# Shaping a minibinder against a tautomerase family protein

The starting design is an 89-residue minibinder that lays its fourth helix, and the loop just before it, across a mostly helical face of a tautomerase family protein from Nicoliella spurrieriana. All structures and binding outcomes here are computed, not measured.

Target sequence: MPLMRIDVIKGHDEQYLKDLLEVSYQTMLDTFGIPNGDRYQVLTQHEPFEMNILDSGLGIERSRDVVVFQITTRSRNVSQKRAYYDLLAKGLQEKIGLDPKNLLVSLSTNGDADWSFGYGKAQFVDGPLH

Starting binder sequence: QNYSSYSERARLAALAKRLEKESGGKSEEEIEKELKKAAKEFFKNSPDDYNEFMSALSNDDYDIIYKLALLKRLLRKNGLDVDDYPEFQ

From the loop, binder Y62 and D63 hydrogen-bond to target K90 and S79. Along helix 4, binder I65 rests against target S79 and Q80, while binder Y66 covers target A83, D86 and L87 and hydrogen-bonds to D86 and K90. Binder A69 meets target D30 and T31, and binder K72 also touches D30. Binder R73 lies against target L87 and hydrogen-bonds to its backbone. Binder R76 leans on target Q26 and forms a salt bridge with D30.

Each design mutates the template, meaning the best binder so far, and is compared with it. Mutated positions always belong to the binder.

## The contact face of helix 4

Real talk, is combining Y to H at position 66, A to K at 69, K to F at 72 and R to E at 76 bad news for binding? Yes, predicted binding suffers badly, and no reliable complex emerges. A long lysine may crowd the spot beside target D30 and T31, and E76 would set a negative charge against D30. With four mutations together, the blame cannot be assigned.

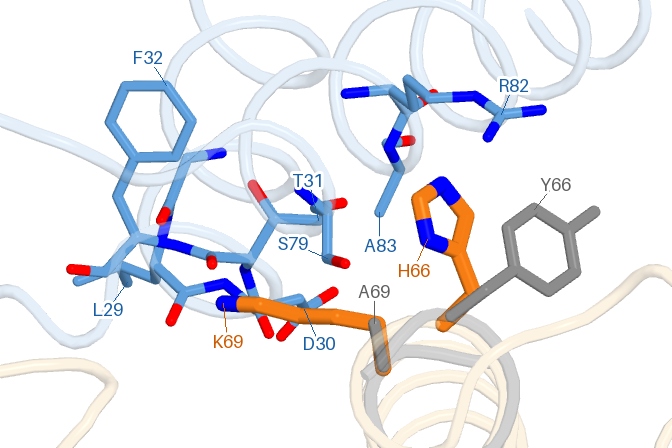
Y to H at 66 and A to K at 69, overlaid on the template's pose near target D30, T31 and A83, with old side chains gray, new ones orange and target residues blue. The close-ups each come from a single predicted structure, whose polar contacts are dashed; a bond that most other predictions lack is treated as absent in the text.

What is the predicted effect of Y to E at position 66 alone? Negative, and strongly so. The binder no longer finds a dependable position. Tyrosine offers a ring to target A83 and L87 and can hydrogen-bond with D86 and K90. Glutamate probably fails because it loses that ring and brings a like charge toward D86.

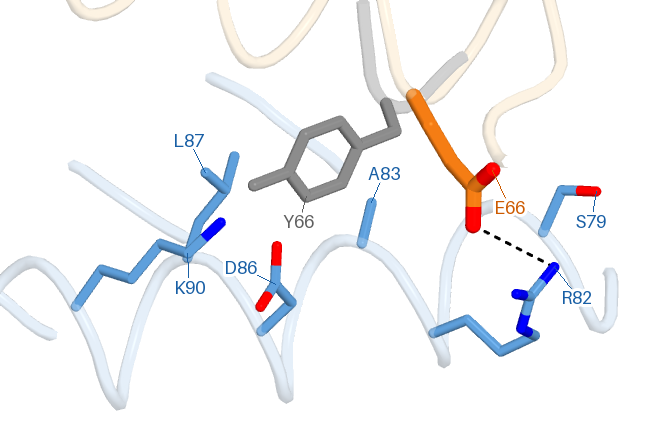
Y to E at 66, with target A83, D86, L87 and K90.

So if I introduce I to Y at position 65, Y to D at 66, A to V at 69 and R to Y at 76, does predicted binding go down? Yes, it drops sharply, leaving the binder's placement uncertain. Aspartate at 66 plausibly shares glutamate's problem, but this design also enlarges two contact residues and removes the charge that pairs with target D30.

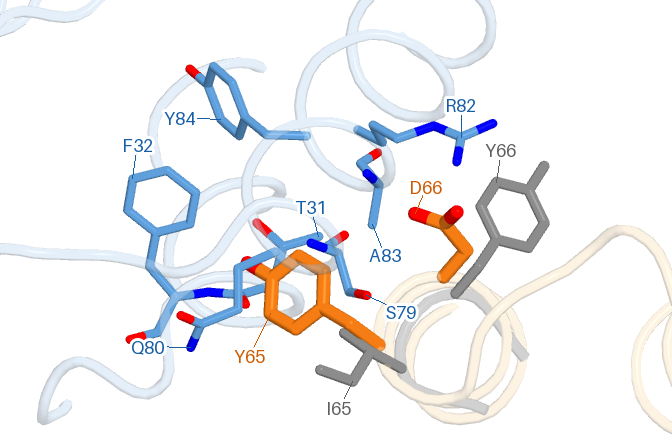
Y to D at 66 and I to Y at 65, overlaid on the template's pose near target S79, Q80 and A83.

Does the design with D to E at position 63, I to L at 65, L to F at 70 and R to K at 73 represent a predicted improvement? No, it is a large regression, with no trustworthy bound structure. Each mutation keeps its charge or nonpolar character but changes reach or shape. That may matter at target S79, Q80 and L87, although no single cause is isolated.

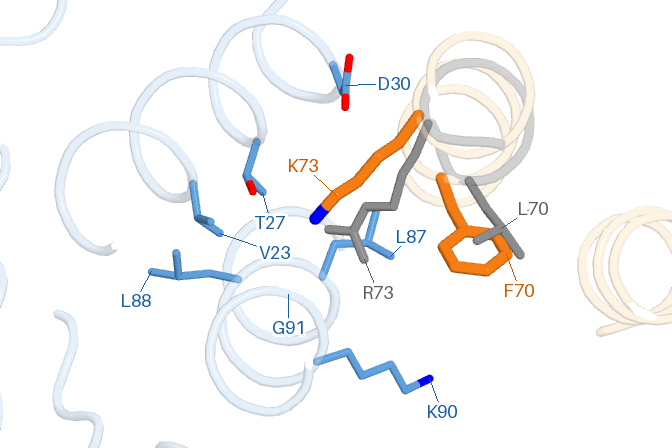
R to K at 73 and L to F at 70, overlaid on the template's pose near target T27, L87 and K90.

Does R to T at position 76 strengthen the binder's modelled hold? No, it becomes much weaker, and the complex cannot be placed with confidence. Arginine stretches past target Q26 to pair with D30. Threonine is short and uncharged, so the result suggests that this site needs reach, positive charge or both. The starting design remains the template.

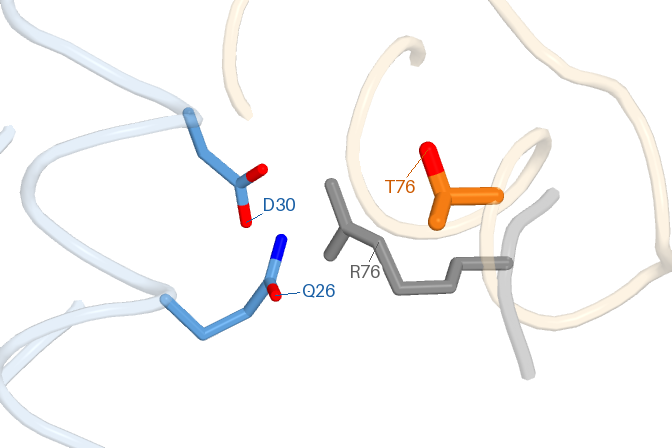
R to T at 76, with target Q26 and D30.

## Helix 4 and its flanking loops

Should I expect Y to K at position 62, together with D to N at 83, to boost binding? Yes, a boost is predicted. In the loop before helix 4, binder K62 trades tyrosine's hydrogen bond to target K90 for a salt bridge with target D86, though it sits near K90's like charge. In the loop after the helix, binder N83 touches target N36, where aspartate had no lasting contact. Binder L70 also settles against target L87. Either mutation could be responsible, and both enter the template.

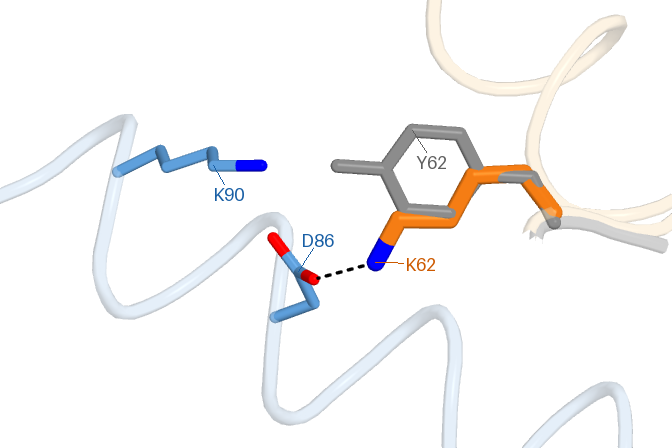
Y to K at 62, with target D86 and K90.

Is pairing L to I at position 70 with R to Y at 73 bad news for binding? Yes, predicted binding suffers. Isoleucine only grazes target L87. Tyrosine keeps contact with L87 and hydrogen-bonds to target E94, but loses the bonds that arginine makes in this template to target T27 and the L87 backbone. Binder Y66 gains target R82 while losing L87, and binder K62 loses its salt bridge. Poorer coverage of L87 may be part of the cost.

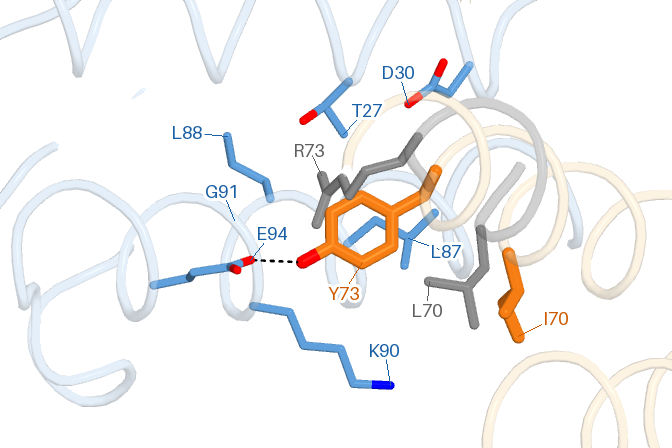
R to Y at 73 and L to I at 70, with target T27, L87 and E94.

What is the predicted effect of R to T at position 73 plus K to Y at 77? Negative, by a wide margin, and the model offers no credible arrangement. Threonine is probably too short to cover target L87 as arginine does. Tyrosine cannot reproduce the template's salt bridge from binder K77, late in helix 4, to target E94. Either loss could matter.

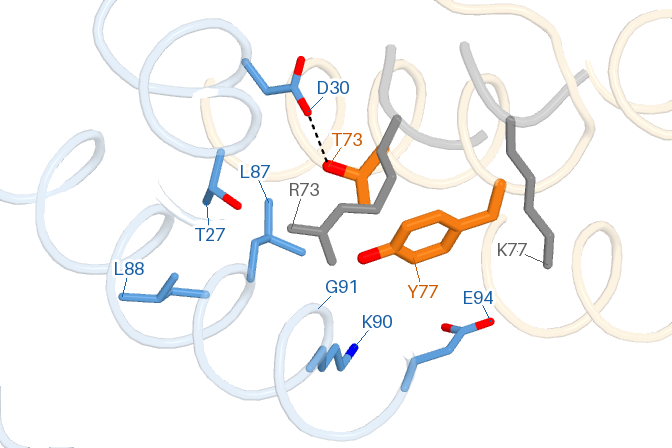
R to T at 73 and K to Y at 77, with target T27, L87 and E94.

If I introduce D to I at position 63, I to V at 65, Y to P at 66 and R to D at 73, does predicted binding go down? Yes, steeply, with no settled way of docking. Isoleucine's side chain cannot hydrogen-bond to target S79, proline removes the tyrosine ring and may distort the helix, and aspartate is an unlikely partner for nonpolar target L87. Their separate effects are unknown.

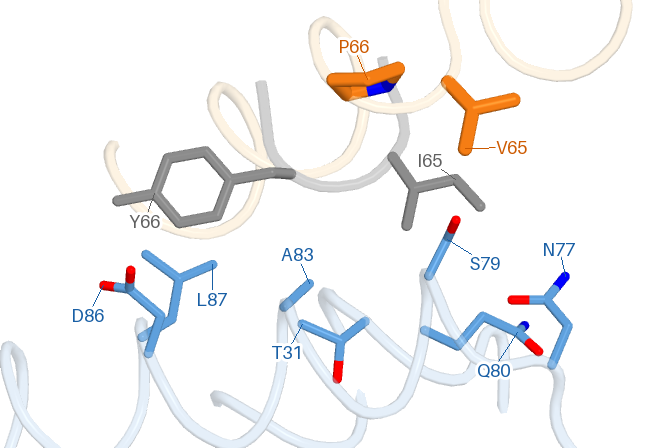
Y to P at 66 and I to V at 65, overlaid on the template's pose near target S79, Q80, A83 and L87.

Does the design with R to Y at position 76 and N to S at 83 improve on the template? No, a large regression is predicted, and its bound position is unresolved. Tyrosine is long but uncharged, so it cannot form the salt bridge with target D30. That fits the threonine result, though shortening the residue that meets target N36 may also contribute.

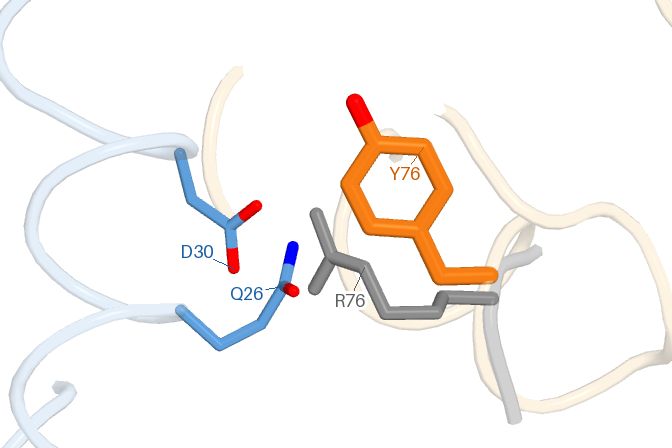
R to Y at 76, with target Q26 and D30.

Does Y to E at position 66, this time with K to R at 77, strengthen the modelled hold? No, it weakens greatly, and again no reliable complex forms. Arginine preserves the positive charge facing target E94. Glutamate at 66 is the likelier cause, since it was very damaging alone in the starting design.

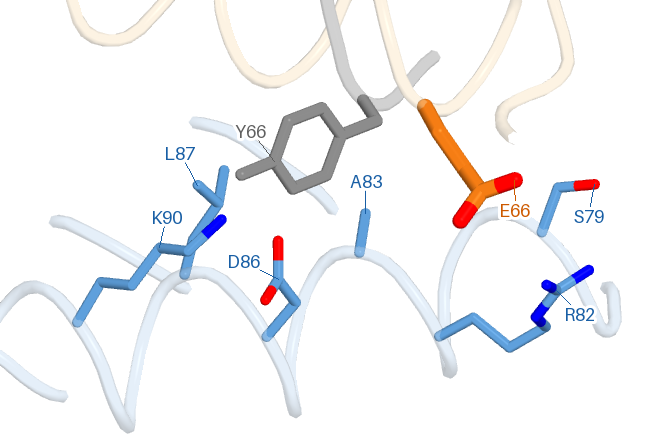
Y to E at 66, with target A83, D86, L87 and K90.

## The contacts around target S79, D86 and L87

Should I expect I to D at position 65 to boost binding? No, expect a decline. Aspartate still touches target S79 and adds a hydrogen bond to it, but gives up isoleucine's contact with target Q80. Binder L70 also loses target L87. The new polar bond apparently does not repay the loss of nonpolar bulk.

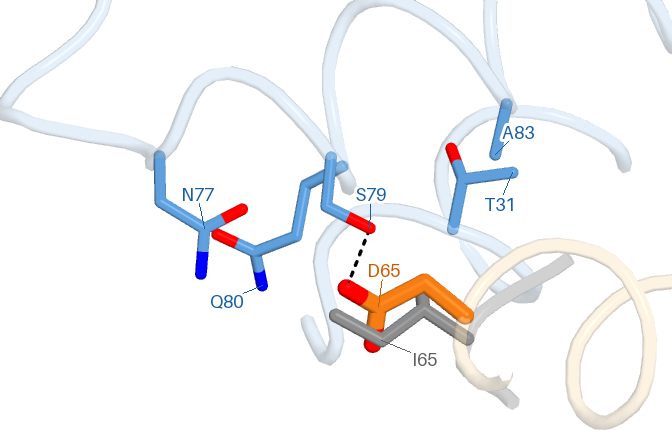
I to D at 65, with target S79 and Q80.

Is K to G at position 62 bad news for binding? Yes, predicted binding suffers severely, and the binder's position becomes doubtful. Glycine removes the salt bridge with target D86 and may loosen the loop. The starting design docks with tyrosine here, so the problem is probably more than lost charge: a side chain that reaches the target seems to matter.

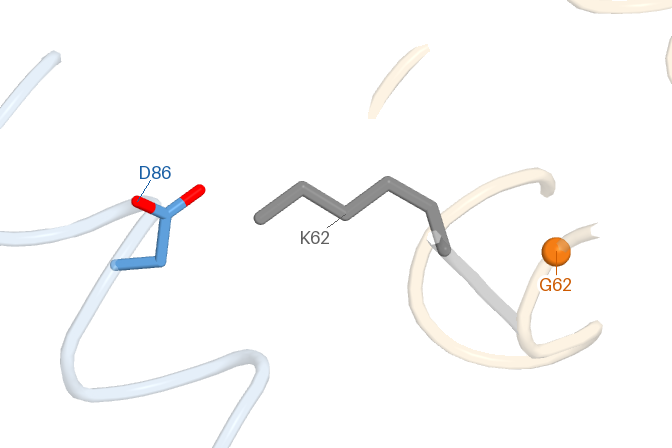
K to G at 62, with target D86.

What does R to M at position 73 do to predicted binding? Positive, and greatly so. Methionine gives up the hydrogen bonds to target T27 and the L87 backbone, and lies against both L87 and K90. Binder L70 also reaches K90, and binder E52 forms a salt bridge with it, despite nearing the like charge of target E94. Binder K62 is no longer close to K90, while the binder loses Y66's hydrogen bond to K90 and K77's salt bridge with E94.

A flexible, uncharged chain plausibly suits L87 and the hydrocarbon stem of K90, without adding positive charge beside that lysine. M73 joins K62 and N83 in the template.

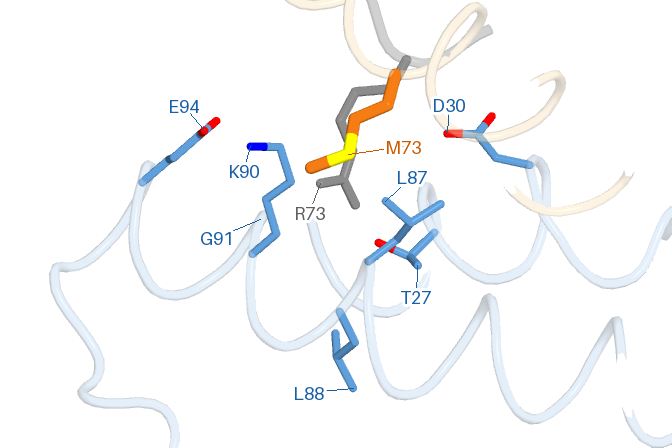
R to M at 73, with target T27, L87 and K90.

So if I introduce I to V at position 65, does predicted binding go down? Yes, it drops. Valine still meets target S79 and Q80, so its own contacts do not explain the decline. Elsewhere, binder K72 loses a hydrogen bond to the backbone of target D30, which suggests that the smaller side chain may alter how the helix sits.

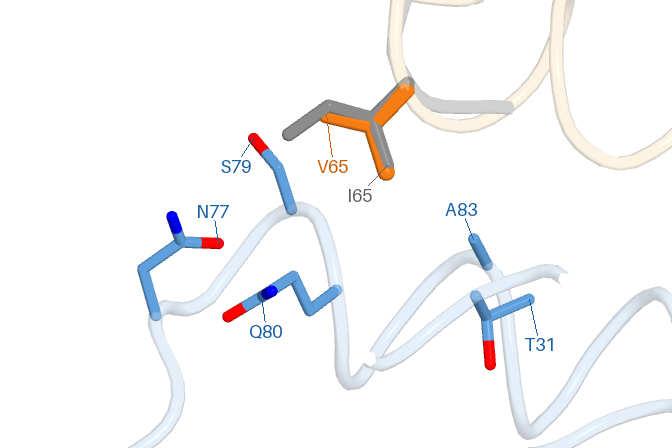
I to V at 65, with target S79 and Q80.

## The rim and center of the interface

Does the design with D to N at position 81 represent an improvement? No, predicted binding is about the same. In the loop after helix 4, aspartate has no persistent target contact, whereas asparagine hydrogen-bonds to target Q26. Binder K77 also regains its salt bridge with target E94. Exposed polar contacts may add little because water competes for them. The template keeps D81.

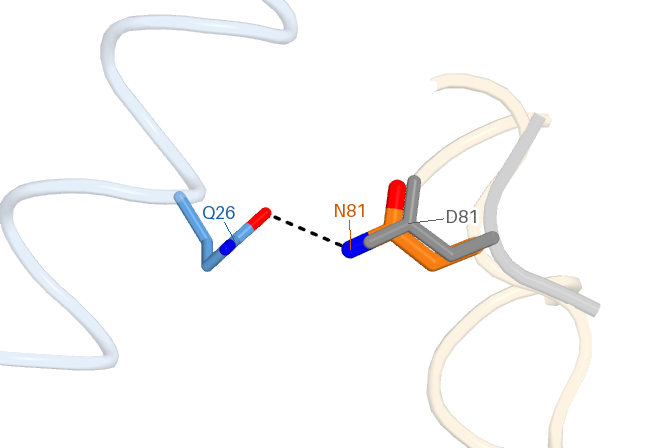
D to N at 81, with target Q26.

Does combining I to Y at position 65, Y to H at 66, M to K at 73 and R to Y at 76 strengthen the modelled hold? No, it is far weaker, with no convincing bound structure. The design shrinks the ring over target A83 and L87, restores a positive charge near K90, removes the charge facing D30 and adds bulk by S79. Any of these could contribute.

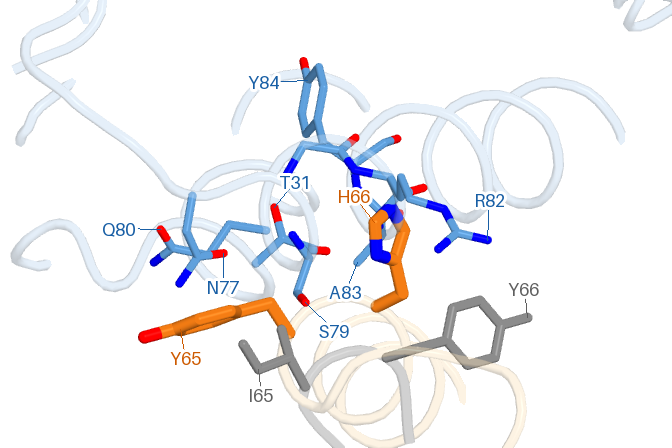
I to Y at 65 and Y to H at 66, overlaid on the template's pose near target S79, Q80 and A83.

Should I expect a boost from K to G at position 17, G to K at 25, L to Y at 70 and F to Y at 88? Yes, one is predicted. Of these, only position 70 steadily touches the target: 17 and 25 lie in helix 1, and 88 in the tail. Binder Y70 meets target L87 and K90 as leucine did, perhaps covering them more broadly. Binder N83 gains a backbone hydrogen bond to target N36, while binder E52 loses both its salt bridge with K90 and its closeness to E94. No mutation can be credited alone, and all four enter the template.

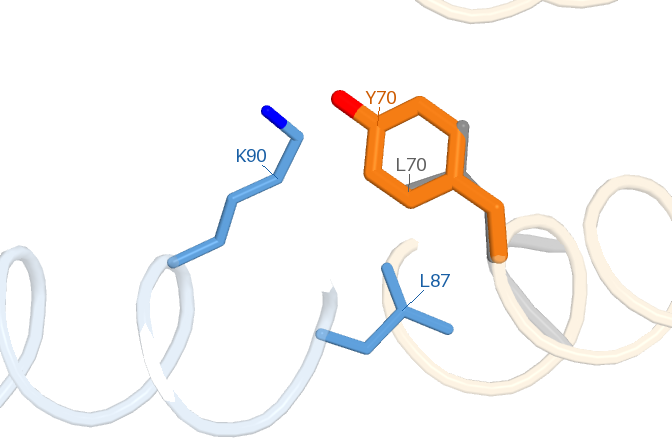
L to Y at 70, with target L87 and K90.

Real talk, is K to R at position 62 with Y to L at 66 bad news for binding? Yes, predicted binding falls a long way, and no dependable placement is found. Arginine keeps the charge facing target D86. Leucine could still touch target A83 and L87, but lacks tyrosine's ring and its hydrogen bond to D86. That makes position 66 the likelier cause, though the pair is not separated.

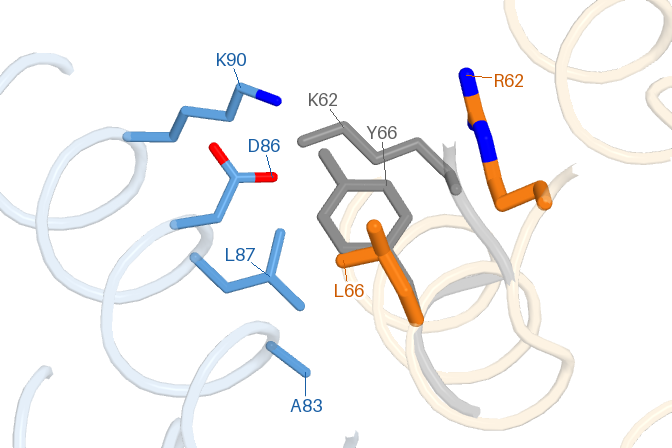
Y to L at 66 and K to R at 62, with target A83, D86, L87 and K90.

## What this target wants from a binder

The best design carries G17, K25, K62, Y70, M73, N83 and Y88. Its modelled interface is confident, and its predicted binding is far better than the starting design's.

Best binder sequence: QNYSSYSERARLAALAGRLEKESGKKSEEEIEKELKKAAKEFFKNSPDDYNEFMSALSNDDKDIIYKLAYLKMLLRKNGLDVNDYPEYQ

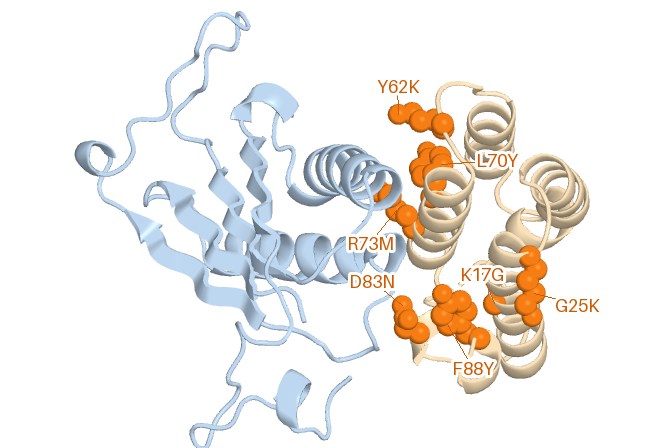
The whole final complex, with the target pale blue, the binder pale orange and side chains that differ from the start as orange spheres.

The predictions favor covering target A83, L87 and the stem of K90 with binder Y66, Y70 and M73. Methionine at 73 is the clearest single gain. Tyrosine at 66 supplies both a ring and a hydrogen bond to target D86, and every design replacing it fares far worse. Tyrosine at 70 is supported only as part of a group.

Around that center, they favor positive side chains facing the target's acids: binder R76 at D30 and, with less direct evidence, K62 at D86 and K77 at E94, a salt bridge present again in the best design. Isoleucine suits position 65, against target S79 and Q80. Binder D63 at S79, small A69 by D30 and T31, K72 at D30 and N83 at N36 complete the interface, though none is tested alone.

The predictions argue against acids at 65 or 66, shortening 65 to valine, glycine at 62 and losing the arginine at 76. They also caution against adding hydrogen bonds for their own sake, since well-fitted nonpolar contact often appears to count for more on this surface.